# Mutating a minibinder against the laminin G-like domain of mouse NELL1

Target, the laminin G-like domain of mouse protein kinase C-binding protein NELL1: AFLFQDVQREIHSAPHVSEKLIQLFRNKSEFTFLATVQQKPSTSGVILSIRELEHSYFELESSGPREEIRYHYIHGGKPRTEALPYRMADGQWHKVALSVSASHLLLHVDCNRIYERVIDPPETNLPPGSNLWLGQRNQKHGFFKGIIQDGKIIFMPNGFITQCPNLNRTC

Starting design, an 84-residue minibinder: MRRRYKEKLKRALELLESGRFSISVAFELSFEDGRLFADLFIFFFDEDGDERPHRYAAFRLEDEEDLTEEERSLFEAILEALSR

In silico complex, binder last:
Amino acid sequence: AFLFQDVQREIHSAPHVSEKLIQLFRNKSEFTFLATVQQKPSTSGVILSIRELEHSYFELESSGPREEIRYHYIHGGKPRTEALPYRMADGQWHKVALSVSASHLLLHVDCNRIYERVIDPPETNLPPGSNLWLGQRNQKHGFFKGIIQDGKIIFMPNGFITQCPNLNRTC
Amino acid sequence: MRRRYKEKLKRALELLESGRFSISVAFELSFEDGRLFADLFIFFFDEDGDERPHRYAAFRLEDEEDLTEEERSLFEAILEALSR
């Protein structure tokens, strides 16, 4: 469990971890990000950001004031954002899973499929110098307030089944 | 510790090379003693339609410098296979 109360911190991947991240993301069209979070009510913060310099190639943000979960990515060299109405900054524990398969986005919260959206396919060929940030966007911004645990990136479109095995069933 | 990694890496490569499984990998993140760690896990799925992942082998990336030459070679082979 990661308690994020301080505003000044630098929680990011070491260079060799970043290099493996870049290697594993190369030419991928499918992945799932998973986390279990408890966010201080009405705050905004970034759960995870994978970025190089000024571009977030993957970023999951929860905004209490907007009552939105926001997914940021790159397509065709340009930033894109999917704003998904959901009030997660409420002080309660939530399981979050965001899955991408090419142009198909799924959001699960607490083992319920909340949103399914068509998106531009996210760029996954991360440039050299990309780093992973936990609980913040970059060195100075986007600090998450609360607890993040069980963070995981799985390179498959249905990674939510590791959090929520009953969702793997077919009718 | 070194015996643990060698055997896990050998088994993972054997499963990858068998061709009998759909395979995925995960970064699992942990925060210990004020530091961020990343663990690689390999997930295997049966070809017969069982979609429950078989979680196999954990490898902490921060331990990579402590790998033997054989362990590093196995690790690189696994990453190469997964990157295709």

The site combined a target strand around Lys152–Ile154 with a helix running from His16 to Leu24. The binder's first strand paired with the target backbone, its Val25, Leu27-position phenylalanine and Leu29 hydrogen-bonding to Phe155, Ile153 and Gly151, respectively. Binder Phe31 and Leu36 covered a largely nonpolar patch around target Ile11, while the binder's second and third helices met the target helix.

All structures and changes in binding described here came from computation, not experiment. Each round was compared with the reference, the best design up to that point.

## Round 1: S24A

S24A made the modelled interaction much stronger. In the binder's first strand, Ser24 had hydrogen-bonded to the backbone of target Phe155 and packed against Met156. Alanine kept only the packing, and the salt bridge from binder Glu28 to target Lys152 also disappeared. These losses do not explain the gain, though a nonpolar side chain may suit the neighboring methionine better. This variant became the reference.

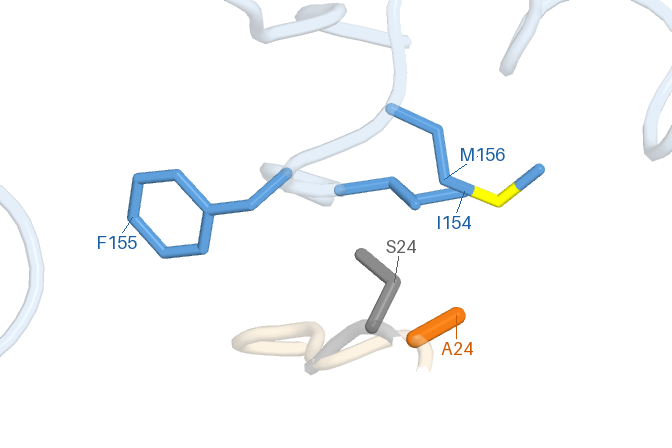
S24A beside target Ile154, Phe155 and Met156, with the old side chain in gray, the new one in orange and target residues in blue. Throughout, dashed lines are the polar contacts of just the one model drawn; the text goes by what most predictions agree on, which may be fewer bonds.

## Round 2: L79S

L79S was predicted to diminish binding sharply. From the binder's third helix, Leu79 had rested on target Lys20, Gln23 and Leu24, whereas serine made no lasting contact. Lysine and glutamine have nonpolar stems beneath their polar tips, and serine was probably too short and polar to cover them. Leu79 stayed.

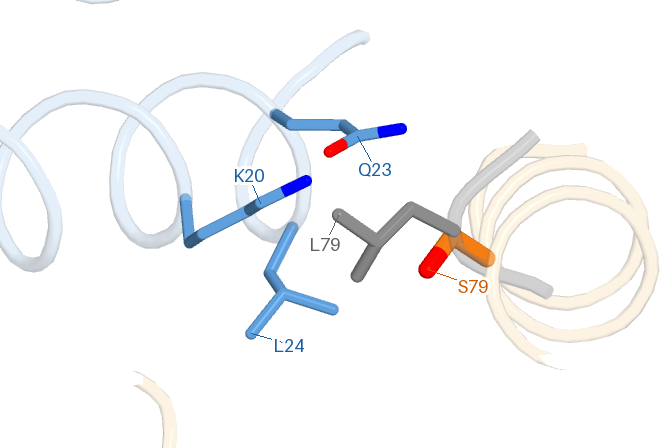
L79S near target Lys20, Gln23 and Leu24.

## Round 3: F27Y/F31L

With F27Y/F31L, the modelled interface deteriorated badly. Binder Phe27 had packed against target Leu21, Leu24 and Phe155, and binder Phe31 against Phe2 and Ile11. The variant could not be placed reliably, so its contacts were unknown. Burying tyrosine's hydroxyl among nonpolar groups may have been costly, but either mutation could have been responsible.

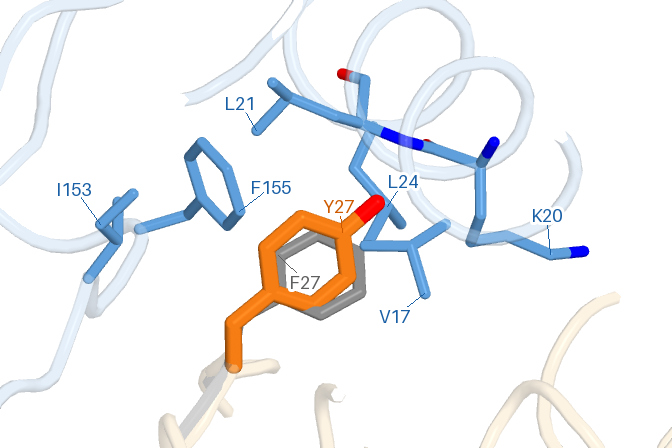
F27Y amid target Val17, Lys20, Leu21, Leu24, Ile153 and Phe155.

## Round 4: S30L/L36H

S30L/L36H was predicted to be very harmful. Binder Ser30 had only grazed target Phe2, while Leu36, in the binder's second strand, had packed on target Ile11, His12 and Leu134. No dependable arrangement of the complex emerged. A polar histidine plausibly suited this greasy patch poorly, although the added bulk at position 30 could also have mattered.

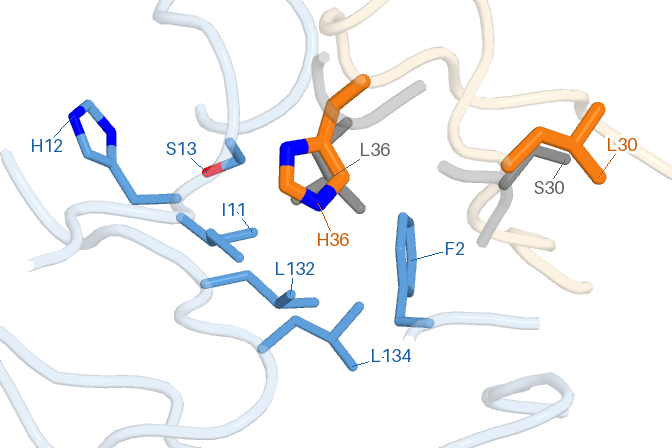
S30L and L36H with target Phe2, Ile11, His12, Ser13, Leu132 and Leu134.

## Round 5: A24S/L29V

The modelled interaction became much weaker with A24S/L29V. Binder Ser24 still touched target Met156, and Val29 kept leucine's packing on target Leu132 and its backbone bond to Gly151. Nearby, binder Phe27 traded target Phe155 for Val17 and Leu132. Since this round reversed the helpful first mutation, serine may account for much of the decline, leaving valine's effect uncertain.

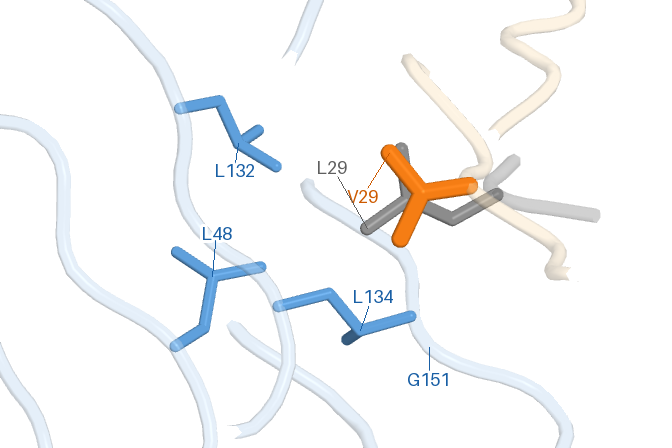
L29V next to target Leu48, Leu132, Leu134 and Gly151.

## Round 6: F27N/L61E

F27N/L61E greatly diminished predicted binding. The mutations replaced binder Phe27 and Leu61, a second-helix residue that had lain against target Val17 and Lys20. The variant's position on the target was uncertain. Both changes put polar groups where hydrophobic ones had packed, a likely penalty that could not be divided between them.

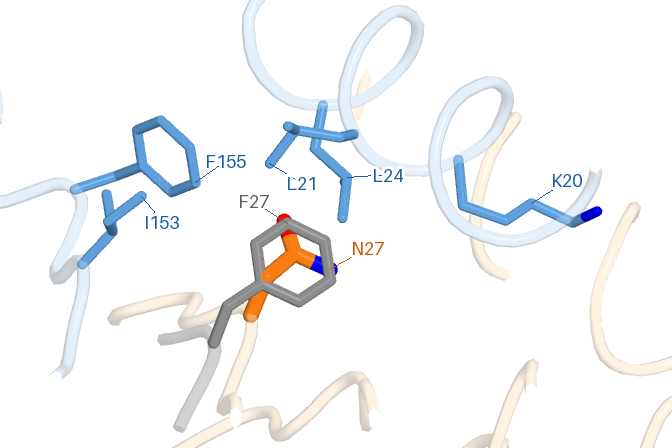
F27N, with the variant superimposed on the earlier design's pose, near target Lys20, Leu21, Leu24, Ile153 and Phe155.

## Round 7: F31R/F75Y

F31R/F75Y left the modelled interface far poorer. Binder Arg31 still reached target Phe2 but lost phenylalanine's contact with Ile11. In the third helix, Tyr75 merely brushed target Lys20, as Phe75 had. A charge on the nonpolar patch seemed the likelier cause, though neither mutation was tested alone.

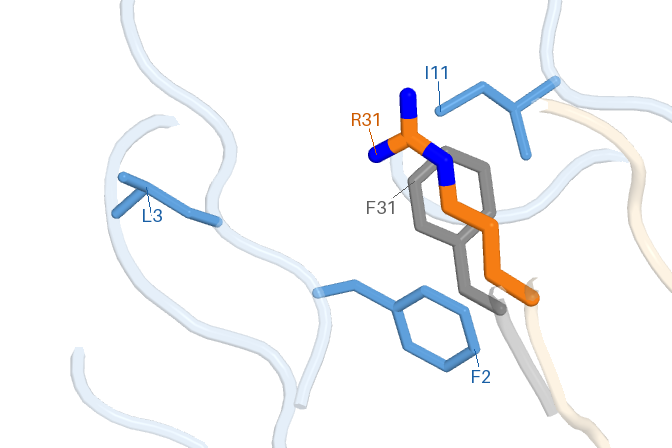
F31R beside target Phe2, Leu3 and Ile11.

## Round 8: L61I

L61I was predicted to weaken binding substantially. Binder Ile61 kept the contacts with target Val17 and Lys20 and added His16, but binder Val25 and Phe27 both stopped packing on target Phe155. Isoleucine branches closer to the backbone than leucine, which may have shifted how the binder sat. Equal size and similar chemistry did not guarantee an equal fit.

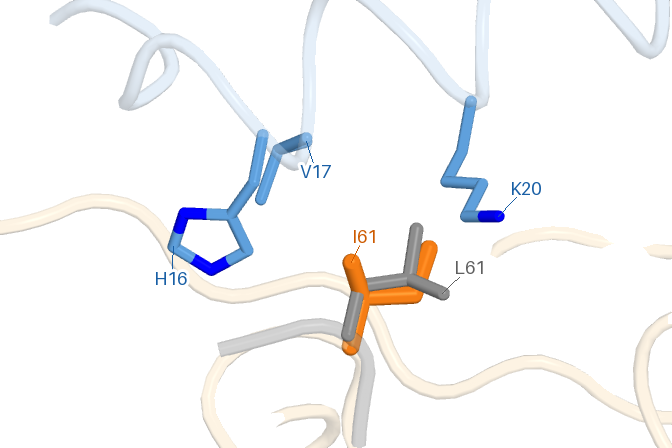
L61I against target His16, Val17 and Lys20.

## Round 9: L36A/E51A

The modelled interaction weakened severely with L36A/E51A, and no trustworthy pose was found. Binder Leu36 had covered target Ile11, His12 and Leu134, while Glu51, in a binder loop, had formed a salt bridge with target Arg169. Alanine offers neither the reach nor the charge, so either loss could have contributed.

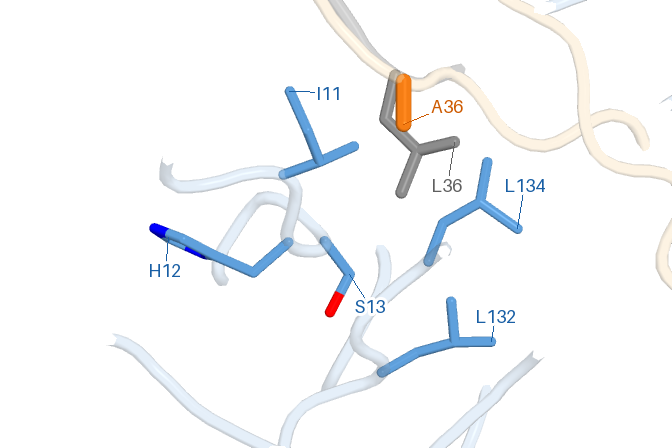
L36A with target Ile11, His12, Ser13, Leu132 and Leu134.

## Round 10: S83G

S83G proved strongly harmful in the prediction, leaving the binder's placement unresolved. Ser83, at the end of the binder's third helix, had only lightly touched target Gln23, Leu24 and Lys28. Such faint contacts hardly explain the result; glycine's flexibility may have loosened the helix end. The S24A design remained the reference.

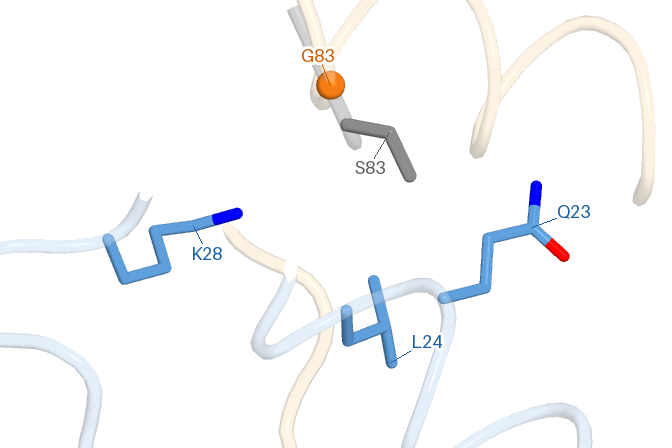
S83G, with the variant overlaid on the earlier design's pose, near target Gln23, Leu24 and Lys28.

## Round 11: A24L/F27L

A24L/F27L was predicted to boost binding. Binder Leu24 reached target Ile154 as well as Met156. Binder Leu27 gave up the ring's contact with target Phe155 but kept Leu21, Leu24 and the backbone bond to Ile153. Elsewhere, the salt bridge from binder Glu28 to target Lys152 returned, binder Leu40 met target Leu24, and binder Leu82 made a backbone hydrogen bond to target Lys28. The leucines may have let the surfaces nest better, although neither could be credited alone. Both entered the reference.

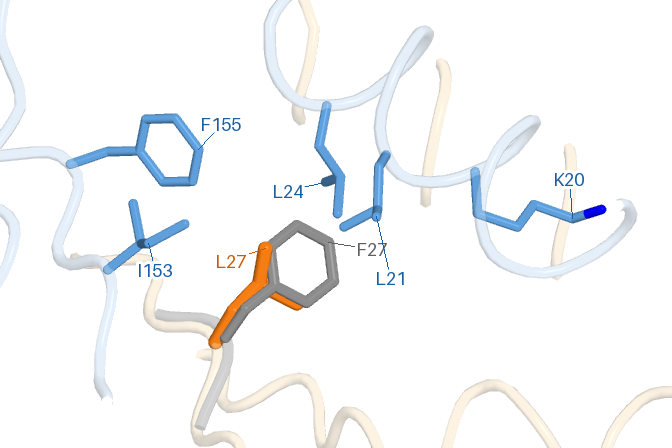
F27L among target Lys20, Leu21, Leu24, Ile153 and Phe155.

## Round 12: D48E/E76W

The modelled interface improved with D48E/E76W. Binder loop position 48 made no persistent target contact in either form. In the third helix, Glu76 had hydrogen-bonded to target Gln23, whereas Trp76 lay across Glu19, Lys20 and Gln23. Binder Leu61 also gained packing on target Leu21, though Leu79 lost target Leu24. The broad indole ring covering long side-chain stems was the more plausible source of the gain, but it was not isolated. Both mutations were carried forward.

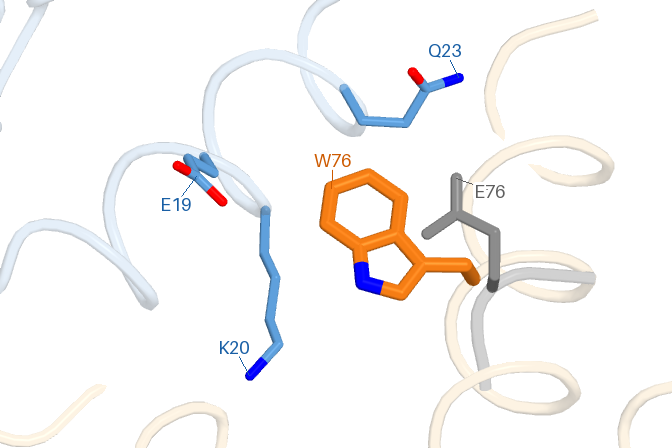
E76W alongside target Glu19, Lys20 and Gln23.

## Round 13: L24F/W76R

L24F/W76R made the modelled interaction weaker. Binder Phe24 kept target Met156 but lost Ile154, and Arg76 only skimmed target Gln23, giving up tryptophan's wider coverage. Reduced packing at either position could explain the decline, and the reference was retained.

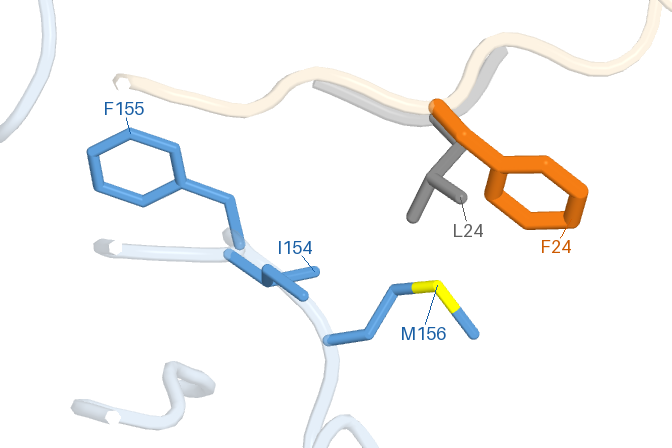
L24F near target Ile154, Phe155 and Met156.

## Round 14: F37Y/L67M

F37Y/L67M was predicted to be harmless, with no clear benefit. Binder positions 37, in the second strand, and 67, in a loop, lacked stable target contacts before and after, which probably explains the tolerance. Some contacts shifted elsewhere, but the reference stood.

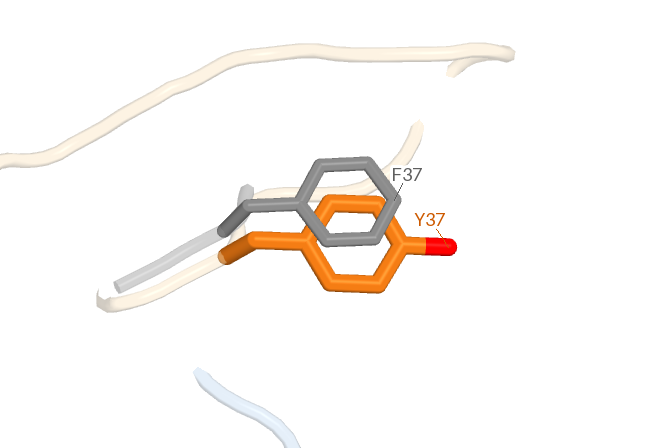
F37Y, with no target residue close enough to be drawn.

## Round 15: F31I/F37Y

Predicted binding was essentially unchanged by F31I/F37Y. Binder Ile31 kept phenylalanine's contacts with target Phe2 and Ile11 and added Phe4 and Leu134, while Tyr37 again stayed off the interface. The patch apparently accepted an aliphatic side chain, but touching more residues brought no evident advantage. Neither mutation was kept.

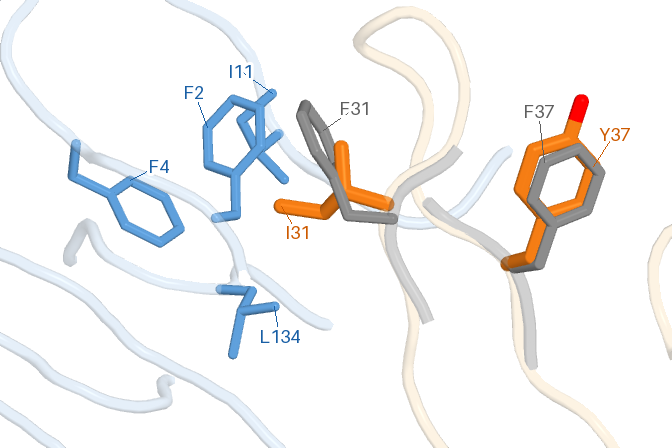
F31I and F37Y, with target Phe2, Phe4, Ile11 and Leu134.

## The final design

The best design came from round 12 and differed from the start by S24L/F27L/D48E/E76W. It was predicted to bind much more strongly than the starting design, with a confidently modelled interface.

Final sequence: MRRRYKEKLKRALELLESGRFSILVALELSFEDGRLFADLFIFFFDEEGDERPHRYAAFRLEDEEDLTEEERSLFWAILEALSR

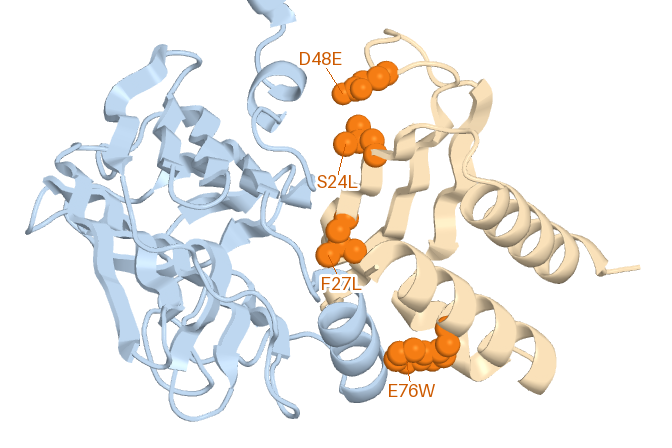
The whole final complex, with the target in pale blue, the binder in pale orange and side chains that differ from the start as orange spheres.

## What this target wants from a binder

The predictions favored a binder strand paired with target Gly151, Ile153 and Phe155 and lined with hydrophobic side chains. The best arrangement had leucine at binder position 24 against target Ile154 and Met156, leucine at 27 against Leu21, and leucine at 29 against Leu132, with binder Glu28 meeting target Lys152. The patch around target Phe2, Ile11 and Leu134 suited phenylalanine or isoleucine at binder position 31 and leucine at 36.

Along the target helix, the models favored covering Val17 and the stems of Glu19, Lys20 and Gln23 with binder Leu61, Trp76 and Leu79, while binder Glu64 paired with the charge of Lys20.

The clearest changes to avoid, each tested alone, were serine at binder position 24 or 79, isoleucine at 61 and glycine at 83. Polar or charged replacements at 27, 31, 36 and 61, and alanine at 36, also fared poorly in the models, though always alongside another mutation.